# Side-chain substitutions in a minibinder against a bacterial DUF3293 protein

A phenylalanine set among leucines and valines marks the binding site on the target, a bacterial DUF3293 domain-containing protein. This hydrophobic patch spans two helices and is bordered by polar and charged side chains. The binder, 66 residues long, meets it with two helices and an N-terminal loop.

Target sequence: MDQTLLRSYFSTIYEFPTPAGTLRVSLDGEIVQDQAGLPELLTRKFAVLTAYNPRSMLIPRRVNDQRHHVLRDLLILGCYRVEPCVGSEAEPEGIWREPAWLVHGMDRDEAIAFGRVFRQNTIVFAQGGRPELIITDPTADDIGRTFQGNWRVRS

Starting binder: MRELTPDETKREEKLFEDYIKLLDEITKEADEAEAKGASEEDRREAMRRLLKILDEAIEEYEKGMP

The predicted pose of the binder on its target:
């Protein structure tokens, strides 16, 4: 993965539902030595999964939607707790928005398995207050590589 | 992000149609397990096995493409 693409993934803004309202975050934060003050959701184990645009290829909206509904149905059948969320480009902000599923309590290997089946270039997995970006497209040269991020809470 | 060609789009649509058939079978198995009182962890374990089967099936399908 080239550095420009990696920065694009790290700067993606995720909008997570919380009881206190929508939490906006990206993965390009500073290294945090103390997790005090980190929103409680961000300290949990979870994954962010999408079925949109396999292998980072633009496909018709109707196909993306159908794939994304199948992903949700599989997650529900597996008894995962799922909430809708959105990933969007930071620059220019708000122009490109992509549906995703916030999946609570999902194990890292489970998240990777879903990303592989849906041929997603990357997924986000978070544990212990730290997110990571994982390459899950089996046809990619760098399949299985991970990139450690840090949460950045945005306004 | 690159746009798919018409041929690539057709292949993705065909692959998705095959997914729907597998999903119907998965749904029946999941419904039967729930009726038998399978725990949440048992259903997650079954899902892990199923994802491995799906990944292998998709990989085999992709090998048959030019």
């Amino acid at each position: 993965m080239d550095q420009t693409l990696l920065r694009s993934y790290f700067s993606t803004i995720y909008e997570f539902p919380t009881p206190a309202g929508t939490l906006r975050v990206s993965l390009d934060g500073e290294i945090v030595q103390d997790q005090a003050g980190l929103p409680e959701l961000l300290t949990r184990k979870f994954a962010v999964l999408t079925a949109y645009n396999p292998r980072s290829m633009l496909i018709p909206r109707r196909v993306n939607d159908q794939r994304h509904h199948v992903l949700r149905d599989l997650l529900i059948l597996g008894c995962y707790r799922v909430e809708p969320c959105v990933g969007s480009e930071a620059e220019p902000e708000g122009i490109w928005r992509e549906p995703a599923w916030l999946v609570h309590g999902m194990d890292r290997d489970e998240a990777i398995a879903f990303g592989r089946v849906f041929r997603q270039n990357t997924i986000v997995f978070a544990q212990g207050g730290r997110p990571e970006l994982i390459i899950t497209d089996p046809t990619a040269d760098d399949i299985g590589r991970t990139f450690q991020g840090n949460w950045r809470v945005r306004s | 992000m690159r746009e798919l060609t018409p041929d690539e789009t057709k292949r993705e649509e065909k692959l998705f149609e095959d997914y729907i058939k597998l999903l119907d079978e998965i749904t029946k198995e999941a419904d039967e397990a729930e009726a038998k009182g399978a725990s949440e962890e048992d259903r997650r374990e079954a899902m892990r096995r199923l994802l491995k089967i799906l990944d292998e099936a998709i990989e085999e399908y992709e090998k048959g493409m030019p």

All structures and binding outcomes described here are computed, and none is measured. Each mutant is built from and compared with the reference, the best design so far. Mutations carry forward only when a mutant becomes the reference.

## L4V and M47L

Binder L4, in the N-terminal loop, lies against target M57 and I59, while M47 in helix 2 touches target L74, L77, G78 and F114. Predicted binding is essentially unchanged. V4 adds target L58, and L47 keeps only L74 and F114. The shorter side chains may both be tolerated, or their effects may cancel.

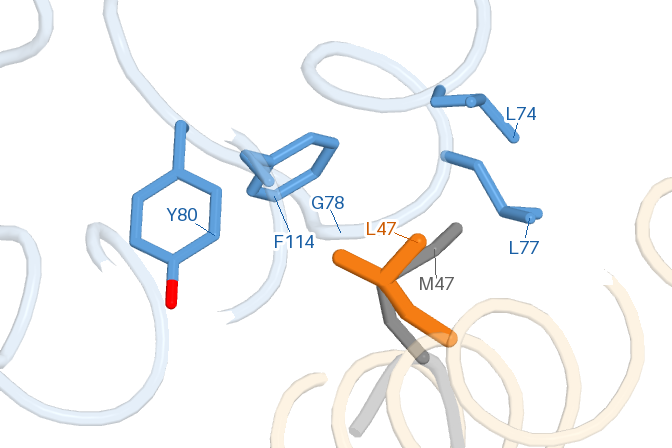
M47L, with the old side chain in gray, the new in orange, and target L74, L77, G78, Y80 and F114 in blue. In every panel, a dashed line is a polar contact in that particular model; the text counts only contacts that most of the models share.

## R48G

R48, in binder helix 2, forms a salt bridge with target E110. The mutant ranks level with the reference. Glycine makes no stable contact, which suggests that this ion pair contributes little.

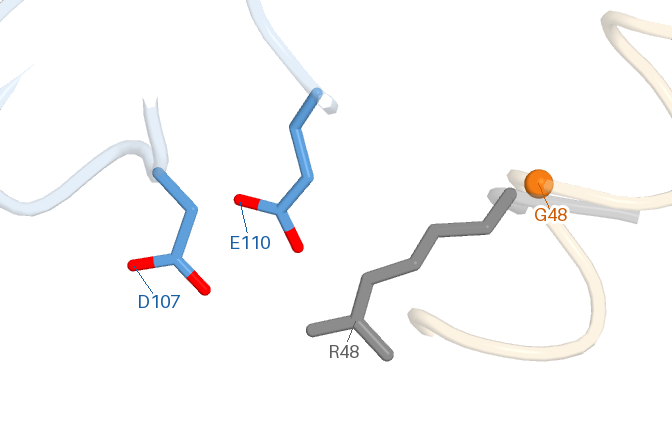
R48G beside target D107 and E110.

## M47I and E59D

In helix 2, M47 covers target L74, L77, G78 and F114, whereas E59 only grazes target R119. The ranking stays about the same. I47 retains L77 and F114, and D59 remains at the fringe of R119. With L47, this suggests that several aliphatic shapes serve at position 47.

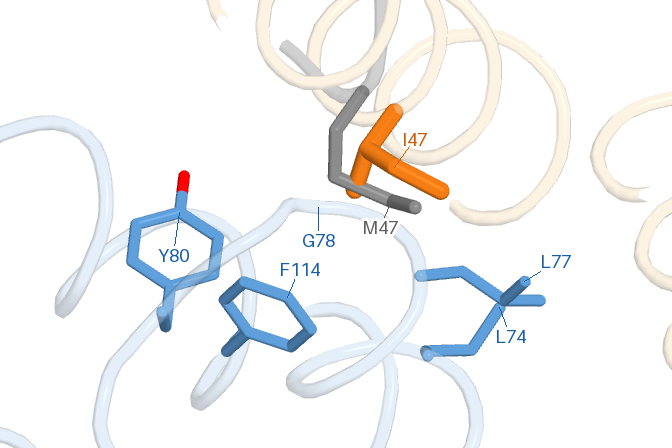
M47I among target L74, L77, G78, Y80 and F114.

## E12M

E12, in helix 1, pairs its charge with target R55. The mutation is predicted to boost binding, and this mutant becomes the reference. M12 has no lasting target contact, but the binder shifts. Its R43 now reaches target L77 and the I76 backbone, and its R44 hydrogen-bonds to target Y80, while binder M1 and T9 lose contacts. The gain may come from this repositioning.

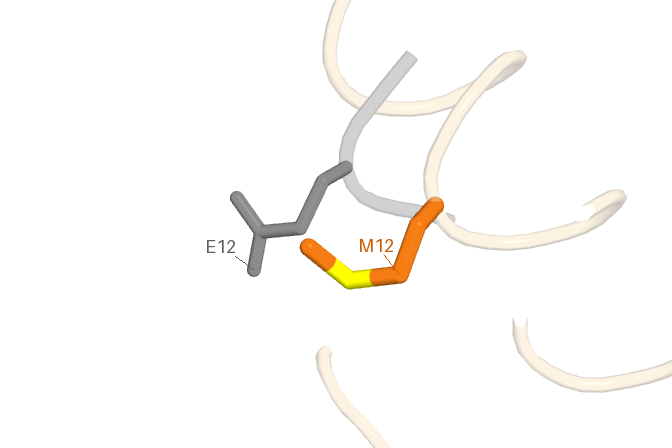
E12M, with the old binder laid onto the new pose and no target residue near enough to draw.

## E40Q and L50R

In helix 2, E40 rests on target C79 and L50 on target L74. The mutant ranks far lower. Q40 still touches C79, but R50 finds no stable partner, and in the shifted pose binder R43 loses its contacts with target I76 and L77. A charge beside the hydrophobic patch is a plausible cause, although the mutations are not tested separately.

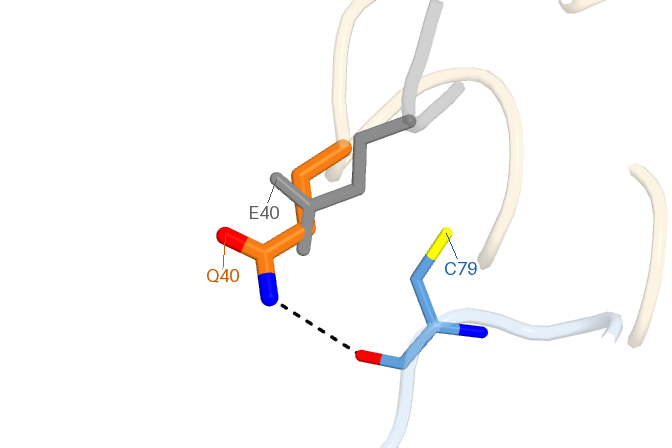
E40Q next to target C79.

## R44K and E59Q

Binder R44 hydrogen-bonds to target Y80 and the G78 backbone, and E59, further along helix 2, brushes target R119. Predicted binding is improved, and both mutations join the reference. K44 keeps both hydrogen bonds and also presses against G78, Q59 remains marginal, and binder D55 loses its salt bridge to target R116. These contacts neither explain the gain nor assign it to one mutation.

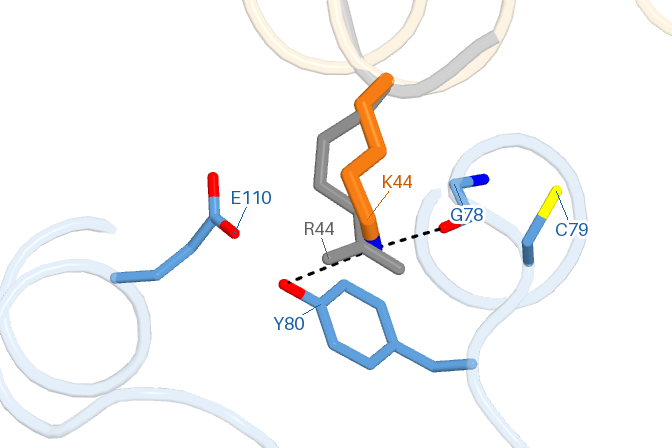
R44K with target G78, C79, Y80 and E110.

## L54R and I58W

L54 in helix 2 sits against target V117 and F118, and I58, a turn later, against target V117 and R119. Together the mutations are predicted to diminish binding. R54 keeps only V117, W58 trades V117 for target P54, and the binder moves, with helix 1 exchanging several contacts. Added charge, added bulk or both may fit poorly on this nonpolar surface.

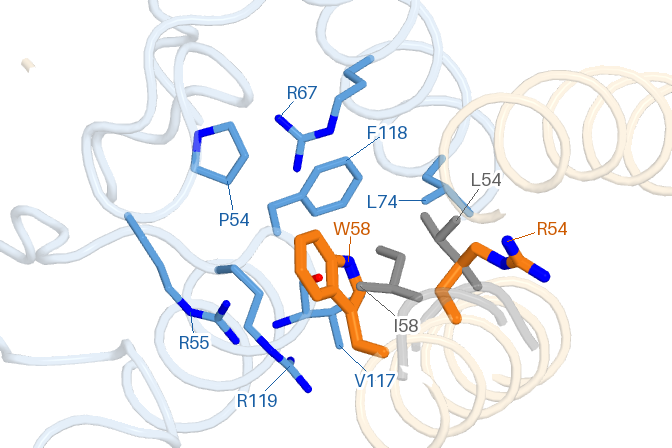
L54R and I58W near target P54, V117, F118 and R119.

## D24A

D24, in helix 1, hydrogen-bonds to target Q66. Predicted binding holds steady. Alanine cannot form that bond and hardly reaches Q66, so the interaction appears dispensable.

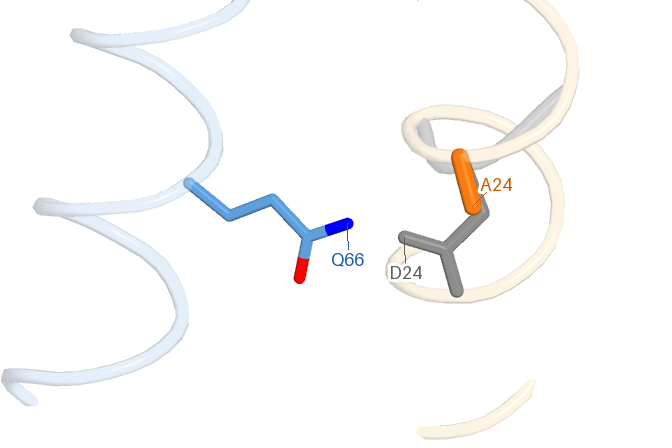
D24A beside target Q66.

## E62D

Near the end of helix 2, E62 lies along target R119 and forms a salt bridge with it. This mutant ranks lower. D62 pairs with both target R55 and R119 but no longer packs against R119, and binder I20 loses target Q66. Glutamate's extra methylene may offer reach and packing worth more than another ion pair.

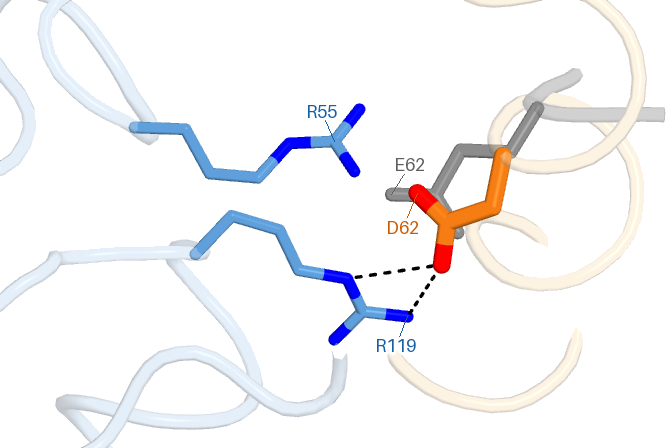
E62D with target R55 and R119.

## F16P

F16, in helix 1, contacts target I59, P60 and V63. The ranking is about unchanged. P16 only skims target Q66, and the pose shifts: binder Y19 leaves target V63 and R67, while the N-terminal loop gains contacts and binder E13 pairs with target R62. These gains may offset the lost packing and the strain that proline usually puts on a helix.

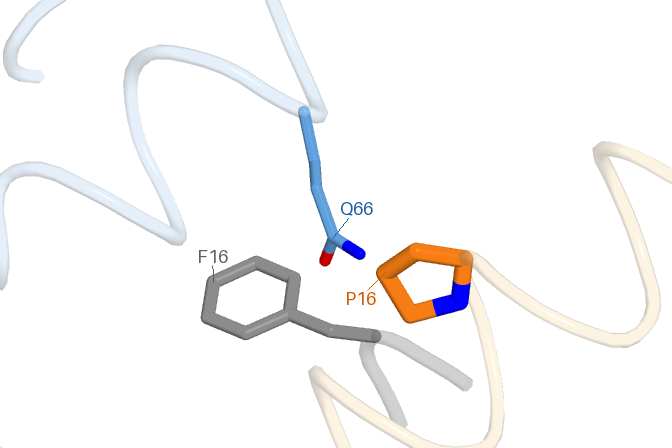
F16P near target Q66, with the old binder laid onto the new pose.

## Q59N

Binder Q59 makes only glancing contact with target R119. With asparagine here, predicted binding is reduced. N59 gains a hydrogen bond to R119, but binder I20 and I26 lose target Q66 and V70, respectively. Asparagine's low helix propensity could contribute, yet aspartate shares that trait and is tolerated alongside M47I, so the cause remains unclear.

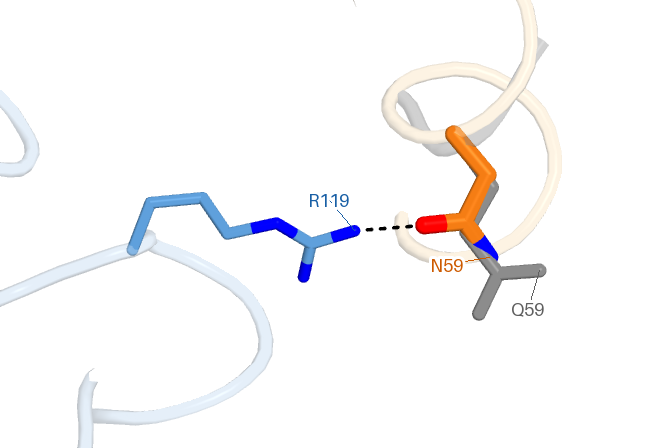
Q59N beside target R119.

## K44T

K44, in helix 2, hydrogen-bonds to target Y80 and the G78 backbone. The mutant ranks about even with the reference. T44 loses both bonds and only grazes target L77 and G78. Lysine's contacts thus seem unnecessary, hinting that the earlier gain from R44K with E59Q reflects Q59 or the removal of arginine.

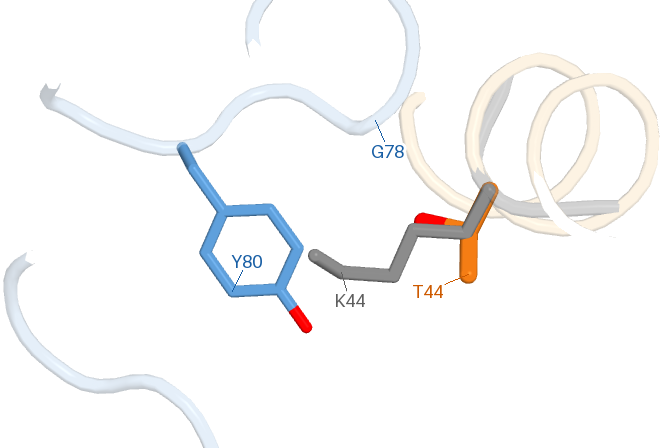
K44T with target G78 and Y80.

## A46K

A46, in helix 2, tucks against target L77. The mutation is predicted to diminish binding. K46 scarcely meets L77, and the binder shifts, drawing its F16 and Y19 away from target V63. A long, charged side chain probably suits this leucine contact less well than a methyl group does.

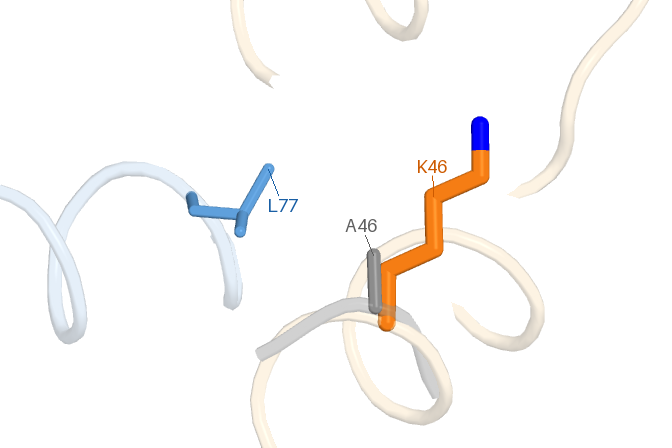
A46K next to target L77.

## D24E

This mutation lengthens binder D24, a hydrogen-bond partner of target Q66, while keeping its charge. Predicted binding is much the same. E24 makes only slight contact with Q66, again suggesting that the bond is expendable.

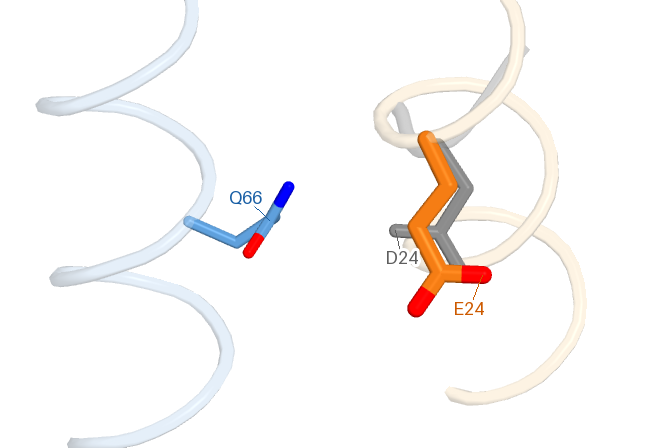
D24E beside target Q66.

## D24S

A small, neutral hydroxyl side chain replaces binder D24, which hydrogen-bonds to target Q66. The mutant ranks alongside the reference. S24 preserves the bond. Since alanine, glutamate and serine all match aspartate, neither charge nor hydrogen bonding seems to matter much here.

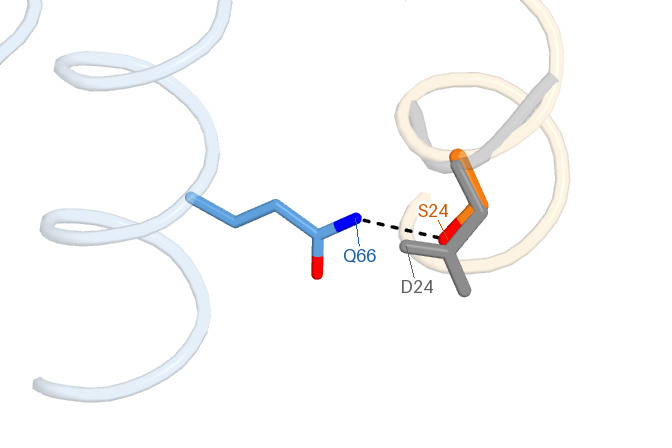
D24S beside target Q66.

## F16Q

The ring of binder F16 lies against target I59, P60 and V63. Predicted binding is greatly improved, and the mutant becomes the reference. Q16 lies along target Q66 and R67, hydrogen-bonding to Q66 and the R67 backbone. In the shifted pose, binder M1 gains target S56 and L58, and binder R2 forms a backbone hydrogen bond with L58, while binder Y19 leaves V63 and R67.

Proline also removes the ring and moves the binder, without benefit. The advantage therefore probably comes from glutamine itself, which suits a helix and offers an amide to this polar stretch of the target.

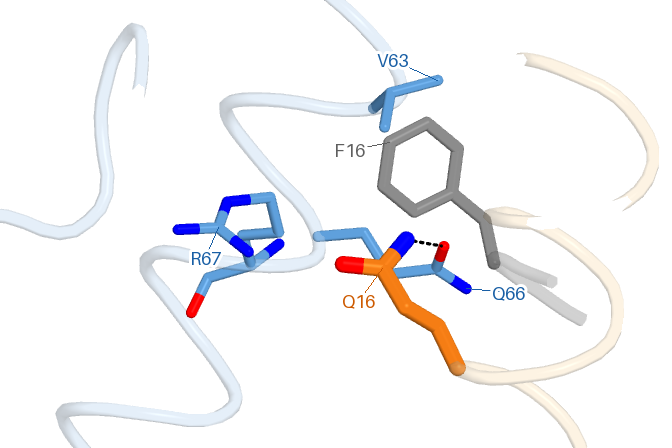
F16Q with target V63, Q66 and R67, the old binder laid onto the new pose.

## R48Q and L51P

In helix 2, R48 pairs with target E110, and L51 nestles among target A113, F114 and V117. The mutant ranks far lower. No reliable binding arrangement is predicted, so new contacts cannot be assigned. Because R48G is tolerated in the starting design, L51P is the likelier cause: proline removes a central hydrophobic side chain and can break the helix.

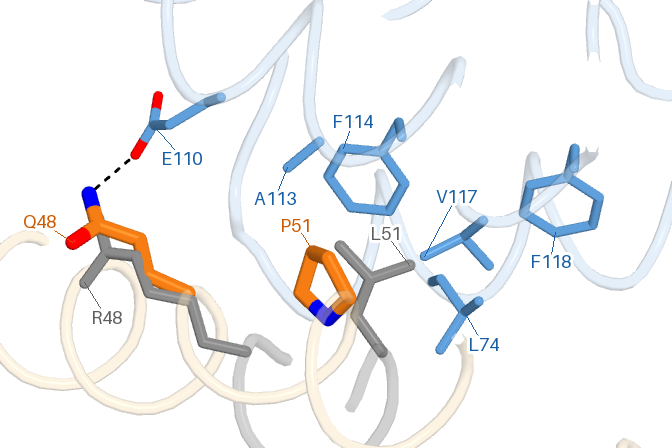
R48Q and L51P with target E110, A113, F114 and V117.

## E17N

E17, in helix 1, is only just in contact with target Q66. Predicted binding shows no clear change. N17 hydrogen-bonds to Q66, while binder Q16 loses its bond to the target R67 backbone, so one interaction may simply replace another.

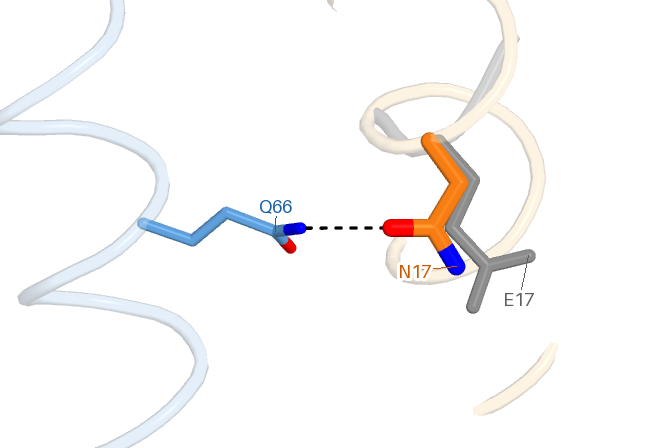
E17N beside target Q66.

## The final design and what the target favors

The best design overall is the F16Q mutant, which also carries E12M, R44K and E59Q. It ranks far higher than the start, and its interface is predicted with confidence.

Final binder: MRELTPDETKRMEKLQEDYIKLLDEITKEADEAEAKGASEEDRKEAMRRLLKILDEAIQEYEKGMP

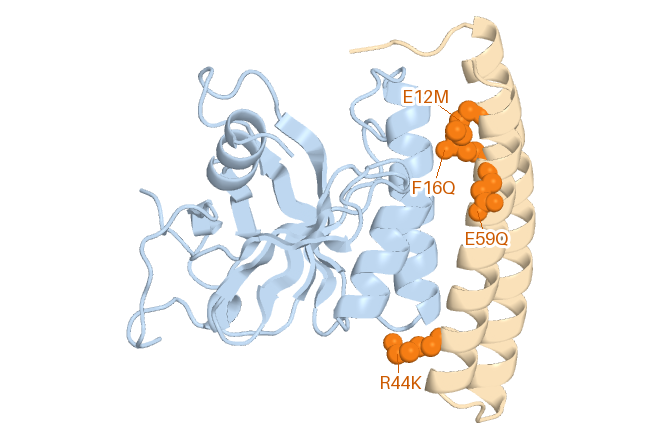
The whole final complex, with the target in pale blue, the binder in pale orange and the side chains changed by E12M, F16Q, R44K and E59Q as orange spheres.

The predictions favor a nonpolar face over target L74, L77, F114, V117 and F118. Binder M47, L50, L51, L54 and I58 supply it from helix 2, supported by Y19 and L23 from helix 1. Position 47 appears to accept leucine or isoleucine as well. The binder's N-terminal loop adds packing and backbone hydrogen bonds around target L58.

At the polar border, the predictions favor glutamine at binder position 16, facing target Q66 and R67, and glutamate over aspartate at 62, facing target R55 and R119. Methionine outranks glutamate at binder position 12, and glutamine outranks asparagine at 59, although direct contacts explain neither preference. Binder positions 17, 24, 44 and 48 tolerate the single substitutions tried, so an individual hydrogen bond or salt bridge is a poor guide to rank.

The changes to avoid are those seen in lower-ranking mutants along helix 2: long, positively charged side chains at 46, 50 or 54, tryptophan at 58 and proline at 51. Of these, only A46K is tested alone, and the others are inferred from paired mutations.